# Designing a nanobody against a PemK/MazF family toxin

The target is a type II toxin-antitoxin system PemK/MazF family toxin from Halobacteria.

Target sequence: MAYPQSAIVIAEDPFGNAPKRPYLILSNDHVPFYGQEYIAVVITTTARTEAIELTTNRFEKGRLPQMSYVSPWSVLTLKDWMITKQPAKATDTTVDDVRQEMEAYLRTD

Starting nanobody, numbered sequentially rather than by an antibody scheme: QVQLVESGGGLVQAGGSLRLSCAASESISSFKMMGWFRQAPGPEREFVATIVISNDKTYYRNSVKGRFTISRDNAKNTVYLQMNNMKPEDTAVYYCAAARRLGWFEAGDFDYWGQGTQVTVSS

The predicted pose of the binder on its target:
């Protein structure tokens, strides 16, 4: 089963800083190798001004155990085998907000 | 007011071992998880190890797996970090931490902190 855009998943931390952590799936089903690879952003408990706070209204389904933030600059390719579960799903509006912030960081001016 | 007191730090040669202790001022069964973080010059406190109190499930930073072991003794309200095969890069101030909720093992998931104990690994 492939993870759709806006899924909030628990997966291994490729940086080795924590055993497993949450990520927000940004990729749609057009990403190369859909079902095996995903474009994702890190979800953290560290509050930063630049991050998007995952308030209750940003969840379509499920929840995380504590107040969490999306870091739009912490983008990675997540392999399907790294994912262990999907505890939540964000709203489409949340994905749009994250995408817009990420695009601002990638703009060439 | 929860207090956590670390002990057991010191100087050790590379390849050596140390055991850190963290004594809590209340029953550790009141917490959901307890763990160890460390801070070397430069970056923020980094995760080392966590134990989930209800089931003793343990989690480790990849660079310490197989070398460090977290454990607890409920009768003494104490959590331990056994550090074996120590390397110079393990040199840091080690902090004990505790939380009344489960989380993702980030510093922000922990509510209570000790004052830290210095660990120095000489080459």

All structures and effects on binding described here are computed, and none has been tested by experiment.

## CDR3 and the target's P65 and Q66

The first variant carries R101S. In the starting design, the nanobody's CDR3 residue R101 lies against the target's Q66 and forms a hydrogen bond with it. The predicted binding outcome, compared with the start, is a loss. The complex cannot be modeled reliably, so the serine's contacts are unknown, but it is probably too short to reach Q66. R101 stays.

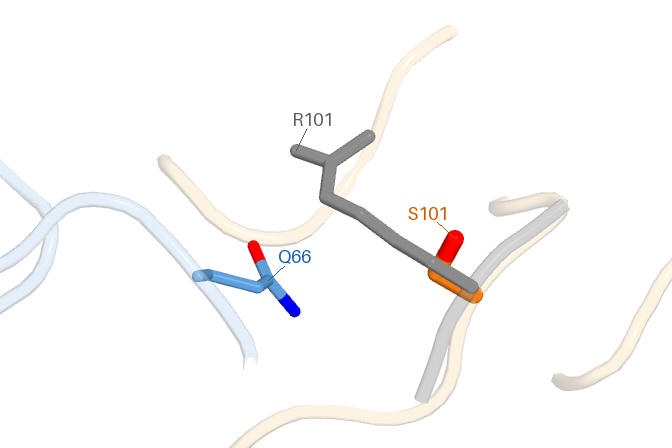
R101S is shown with the target's Q66, with the old side chain in gray, the new one in orange and the target in blue. Dashes in these pictures mark polar contacts in a single prediction; the text counts only contacts that most of the models share.

The next variant combines L102W and W104E in CDR3. The backbone of L102 forms a hydrogen bond with the target's Q66, while W104 rests against the target's I10, P22, L64 and P65. In predicted binding, this variant underperforms the starting design, and it yields no dependable structure. A charged glutamate seems a poor match for that nonpolar patch, although the added bulk at 102 could also be responsible. Neither substitution is kept.

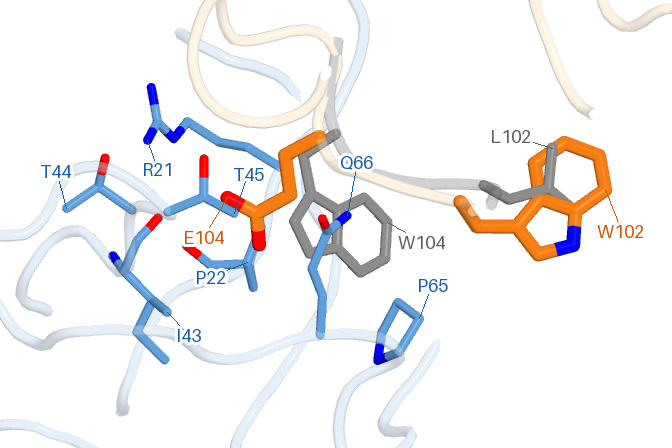
W104E and L102W are shown with target residues including R21, P22, P65 and Q66.

L102H changes only the leucine whose backbone bonds to the target's Q66. Predicted affinity improves over the start, and this becomes the best design so far. H102 merely grazes the target's P65, and the backbone hydrogen bond is no longer seen, so the contacts do not explain the gain.

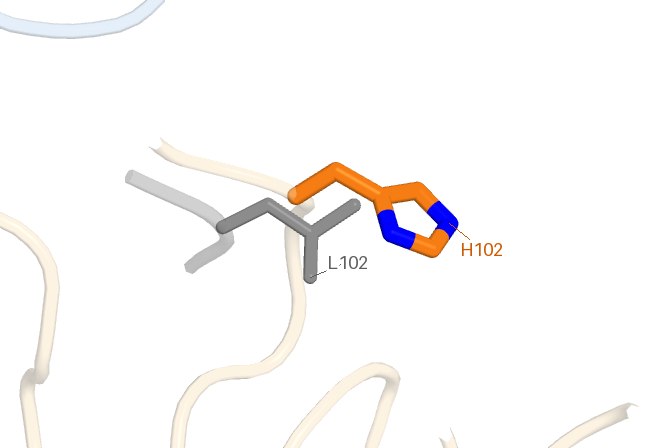
L102H is shown with no target residue close enough to draw.

W104M replaces the tryptophan, which now touches the target's I10, P22 and P65. The modeled interface is plausibly much less stable than that of the best design so far. No clear binding arrangement emerges. Methionine is nonpolar too, but in this version of the loop it may not make up for the broad, rigid indole ring. W104 is retained.

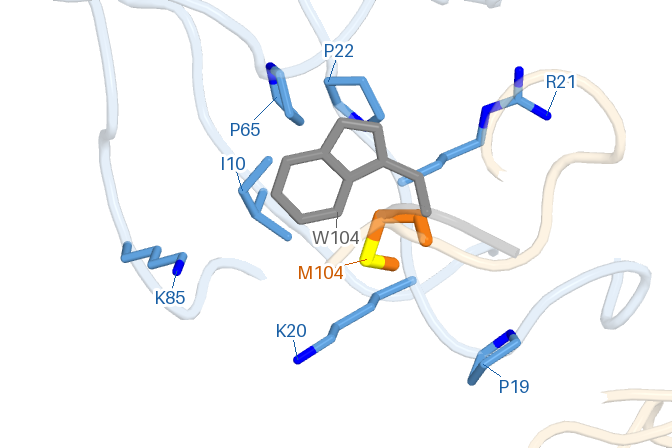
W104M is shown with target residues including I10, K20, P22 and P65.

R101K and D109M come together, both in CDR3. R101 still contacts and bonds to the target's Q66, whereas D109 only brushes the target's T45 and Q66. As a result of the pair, affinity is predicted to rise, and both are carried forward.

K101 preserves the hydrogen bond and also lies against the target's P65, while M109 settles against the target's T45, P65 and Q66. Nearby, the nanobody's W104 gives up the target's I10 and picks up K20, T45 and L64. Lysine keeps a long hydrogen bond donor in place, and methionine probably suits a proline ring better than aspartate does. Their separate contributions are unknown.

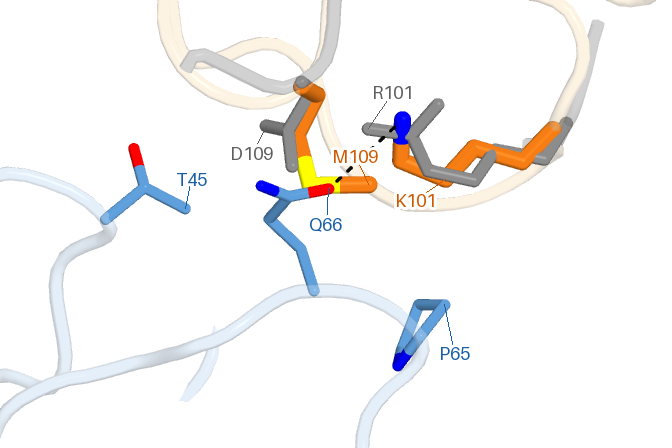
D109M and R101K are shown with the target's T45, P65 and Q66.

## The CDR3 tip and the patch around the target's P22

The next variant joins I53L and S54K in CDR2 with W104M. Neither I53 nor S54 has a lasting contact with the target, while W104 spans the target's K20, R21, P22, T45, L64 and P65. With these three substitutions, predicted binding appears greatly diminished, and all are dropped. The model gives no trustworthy placement of the nanobody. Position 104 is the natural suspect, since it alone of the three was at the interface.

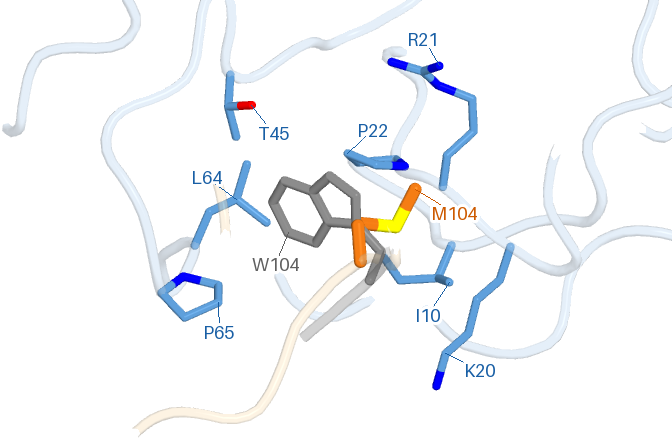
W104M is shown with target residues including K20, R21, P22, L64 and P65.

W104M is then made alone in the best design so far, replacing the same broadly engaged tryptophan. The predicted outcome is a large loss, with no reliable model of the complex. This substitution is therefore enough to cause a decline without any change in CDR2, and the K101 and M109 now present do not compensate for it. W104 remains in place.

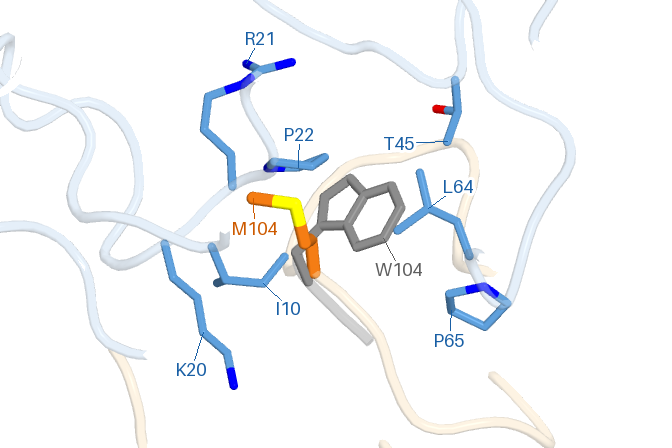
W104M is shown with the target's I10, K20, R21, P22, T45, L64 and P65.

W104F, F105M and M109N alter CDR3 together. Alongside W104 and its patch, the nanobody's F105 lies against the target's P19 and K20, and M109 against the target's T45, P65 and Q66. This variant's predicted binding falls far short of the best design so far, and it is set aside. Its contacts cannot be established. Shrinking two aromatic side chains and making a third residue polar probably removes too much nonpolar surface, but no single substitution can be blamed.

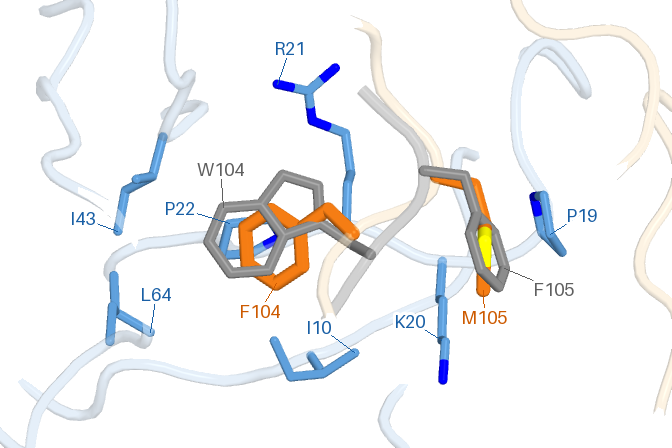
W104F and F105M are shown with target residues including I10, P19, K20, P22 and L64.

Another variant combines S54K, H102D and W104M. S54 makes no persistent contact, H102 skims the target's P65, and W104 covers the target surface from K20 and P22 across to L64 and P65. Predicted affinity shows a large improvement over the best design so far, and all three substitutions are carried forward.

M104 fits against the target's I10, P22 and P65. K54 has no stable contact, and D102 touches the target's P65 only lightly. Elsewhere, the nanobody's Y59 gains contact with the target's K20, F105 forms a backbone-to-backbone hydrogen bond with that same residue, and K101 bonds to the backbone of the target's P65. K101 lies less closely against the target's Q66, and the nanobody's E106 lets go of the target's T44.

The loop appears to have reseated. W104M lowered predicted binding whenever it accompanied H102, even with S54K present, which suggests that D102 helps the loop accommodate methionine. H102D is never tested alone, however, so the gain belongs to the combination.

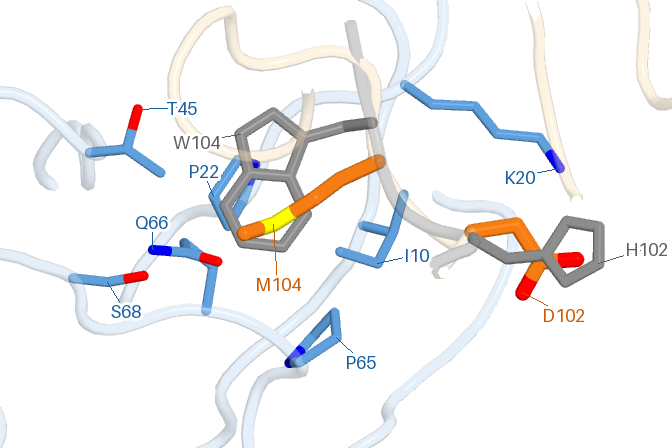
W104M and H102D are shown with target residues including I10, K20, P22, P65 and Q66.

## CDR2, CDR3 and the target's P19, K20 and T45

Y59D in CDR2 is combined with E106Y and A107V in CDR3. Y59 rests against the target's P19 and K20. E106 forms a salt bridge with the target's R21 and touches P22 and T45, while A107 has only marginal contact with the target's T45. The modeled interface is plausibly far less stable after these substitutions, and none is kept. No convincing complex is obtained. Removing either the aromatic ring at 59 or the negative charge at 106 could account for this, and the valine's effect is unknown.

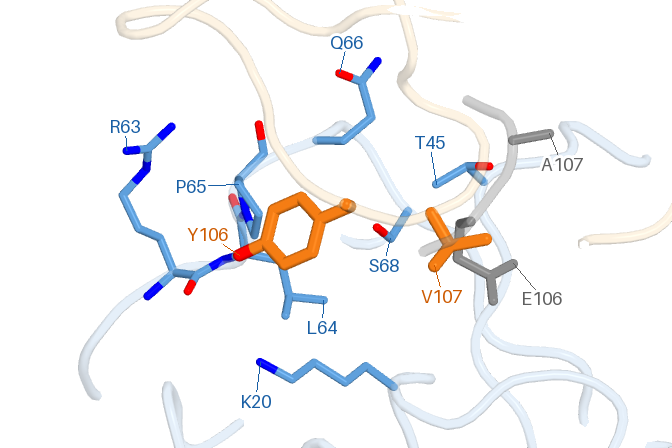
E106Y and A107V are shown with target residues including K20, T45, L64, P65 and Q66.

Y59R changes only the tyrosine lying against the target's P19 and K20. As a result, much predicted affinity is lost, and the binding arrangement becomes uncertain. An aromatic ring can stack against proline and the hydrocarbon part of lysine. Arginine probably does this less well, and it also brings a positive charge near the target's K20. Y59 stays.

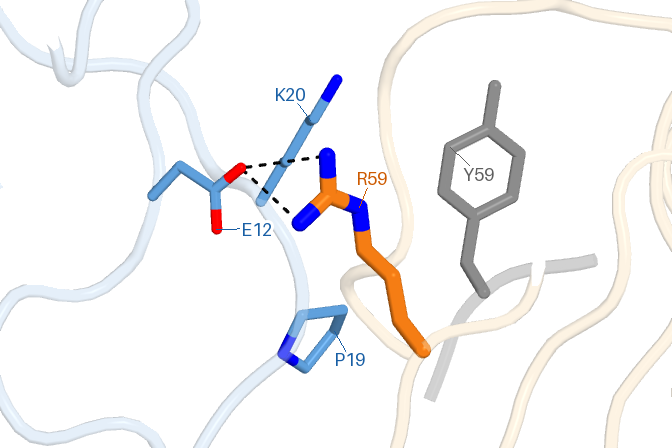
Y59R is shown with the target's E12, P19 and K20.

Y59G, G103D and G108R change that tyrosine and both CDR3 glycines. G103 lightly touches the target's I10 and K20, and the backbone of G108 forms a hydrogen bond with the target's T45. In their presence, predicted binding appears sharply weakened, so the variant is discarded. Without a dependable structure, the cause is open. Glycine at 59 offers nothing to cover the target's P19, while new side chains at 103 and 108 may crowd or distort the loop.

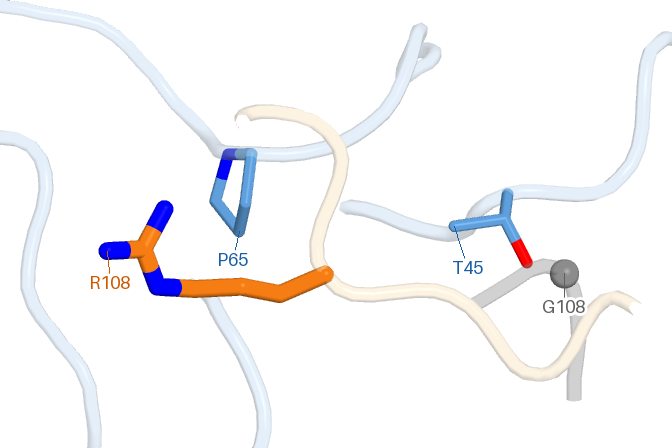
G108R is shown with the target's T45 and P65.

I53L and D56G change two CDR2 residues that have no sustained contact with the target. The predicted outcome, relative to the best design so far, is about even. L53 and G56 likewise form no lasting contacts, which probably explains why the changes matter so little. Neither is adopted.

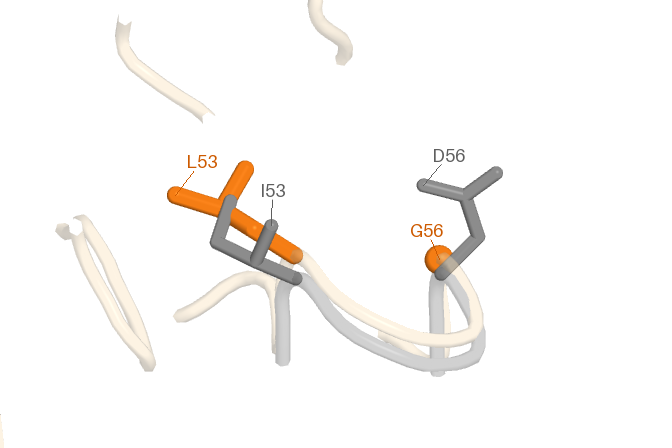
I53L and D56G are shown with no target residue near enough to draw.

Y59D, G103P and G108S again replace the tyrosine beside the target's P19, the glycine near the target's I10 and the glycine bonded to the target's T45. In predicted binding, the variant underperforms the best design so far by a wide margin and is not kept. The nanobody cannot be placed with any certainty. Proline and serine allow fewer backbone conformations than glycine, but the loss of Y59 might be sufficient by itself.

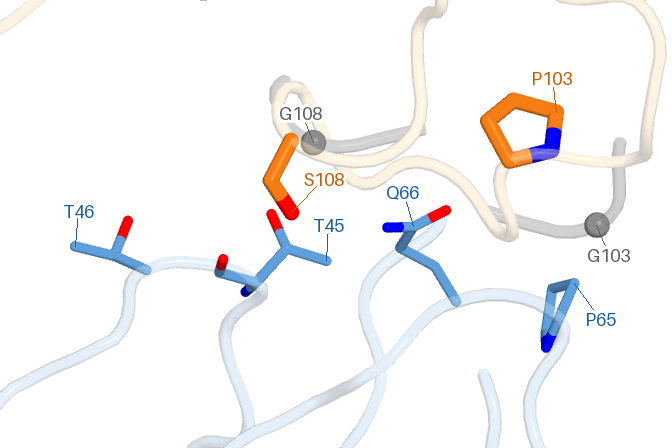
G108S and G103P are shown with the target's T45, T46, P65 and Q66.

I53L is next made alone, at a position with no regular target contact. Predicted affinity shows essentially no departure from the best design so far, which keeps I53. L53 stays clear of the target, and although the nanobody's framework residue R61 loses a hydrogen bond to the backbone of the target's N17, this has no evident cost. Position 53 seems indifferent to this conservative exchange.

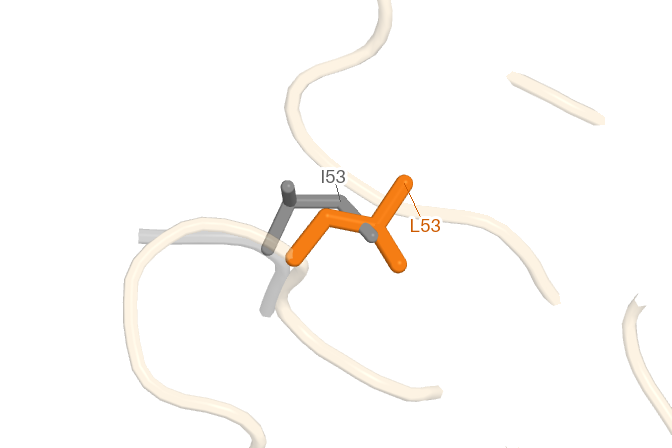
I53L is shown without target residues, as none is close enough to draw.

## CDR3 and the target's R21

K101I, F105Y and E106K change three residues that make polar contacts. K101 bonds to the target's Q66 and the backbone of P65. F105 lies against the target's P19 and K20, with a backbone bond to the latter, and E106 pairs with the target's R21. The resulting interface is predicted to be much less stable, and the substitutions are dropped.

No credible arrangement is found. Isoleucine cannot make lysine's side-chain hydrogen bonds, and lysine at 106 would face another positive charge, so either could be costly. The effect of the added hydroxyl at 105 cannot be separated from theirs.

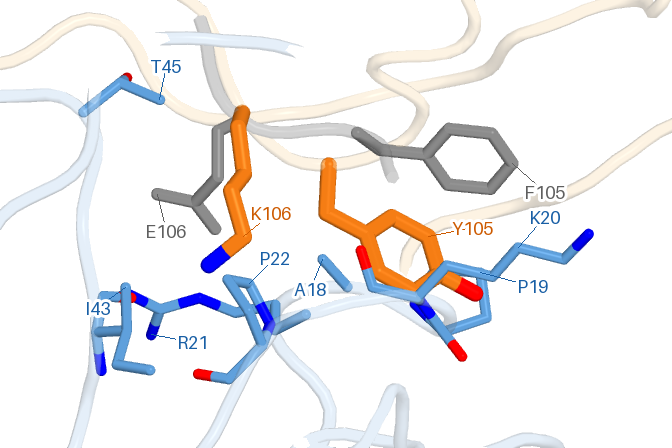
E106K and F105Y are shown with target residues including P19, K20, R21, P22 and T45.

E106Q replaces the glutamate that forms the salt bridge to the target's R21 and touches P22 and T45. Predicted affinity drops steeply as a result, and the complex is no longer well defined. Glutamine has nearly the same size and shape but no charge, so the salt bridge is probably the essential feature. This agrees with the declines in the variants containing tyrosine or lysine here. E106 is retained.

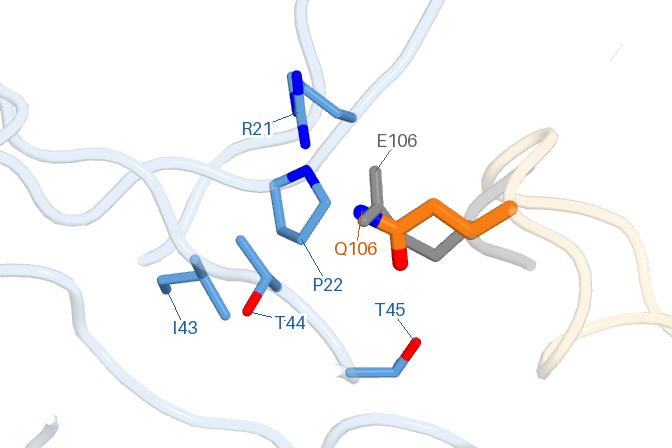
E106Q is shown with the target's R21, P22, I43, T44 and T45.

G103S adds a small side chain to the residue that grazes the target's I10 and K20. Predicted binding appears greatly diminished, with no reliable structure, and G103 stays. Such light contacts do not explain so large an effect. The loop may need a backbone conformation that favors glycine, or there may be no room for a side chain. Either would also fit the results with aspartate and proline here.

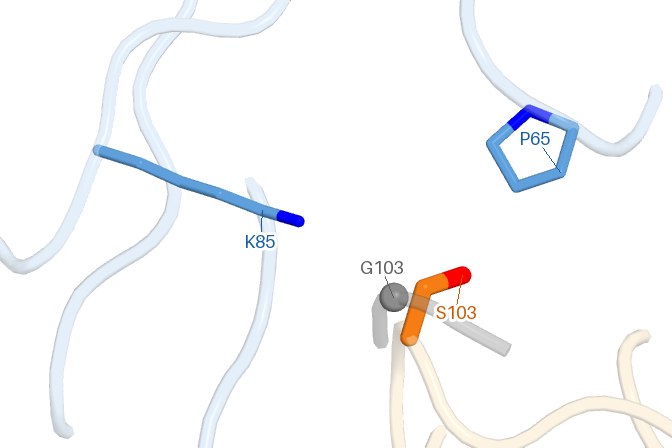
G103S is shown with the target's P65 and K85.

## What the target favors

The best design overall carries S54K, R101K, L102D, W104M and D109M relative to the start. Its predicted binding is far better than that of the starting nanobody, and its interface is modeled with confidence.

Final sequence: QVQLVESGGGLVQAGGSLRLSCAASESISSFKMMGWFRQAPGPEREFVATIVIKNDKTYYRNSVKGRFTISRDNAKNTVYLQMNNMKPEDTAVYYCAAARKDGMFEAGMFDYWGQGTQVTVSS

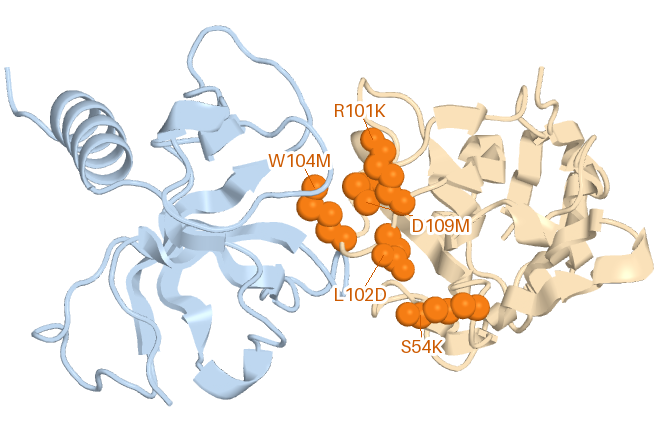
The final complex is shown with the target in pale blue, the nanobody in pale orange and the side chains that differ from the start as orange spheres.

The predictions favor a negative charge at nanobody position 106 opposite the target's R21, tyrosine at 59 against the target's P19 and K20, and glycine at 103. A single substitution supports each of these. They also favor a long hydrogen bond donor at 101, reaching the target's P65 and Q66, with lysine and a nonpolar M109 succeeding as a pair.

The target's I10, P22 and P65 suit a nonpolar side chain at nanobody position 104, but the choice depends on the rest of the binder. Tryptophan is preferred alongside H102, while methionine does best together with D102 and K54.

The nanobody's F105 and G108 contribute backbone hydrogen bonds to the target's K20 and T45. In the framework, F47 meets the target's A18 and P19, while R61 and N62 engage the target's N17 and G16. These contacts seem worth preserving, though none is tested in isolation. Positions 53 and 56 tolerate the changes tried but offer no predicted gain.

The predictions argue against neutralizing or reversing the charge at 106, removing the ring at 59, adding a side chain at 103, shortening 101 to serine, or introducing M104 without the substitutions that accompany it.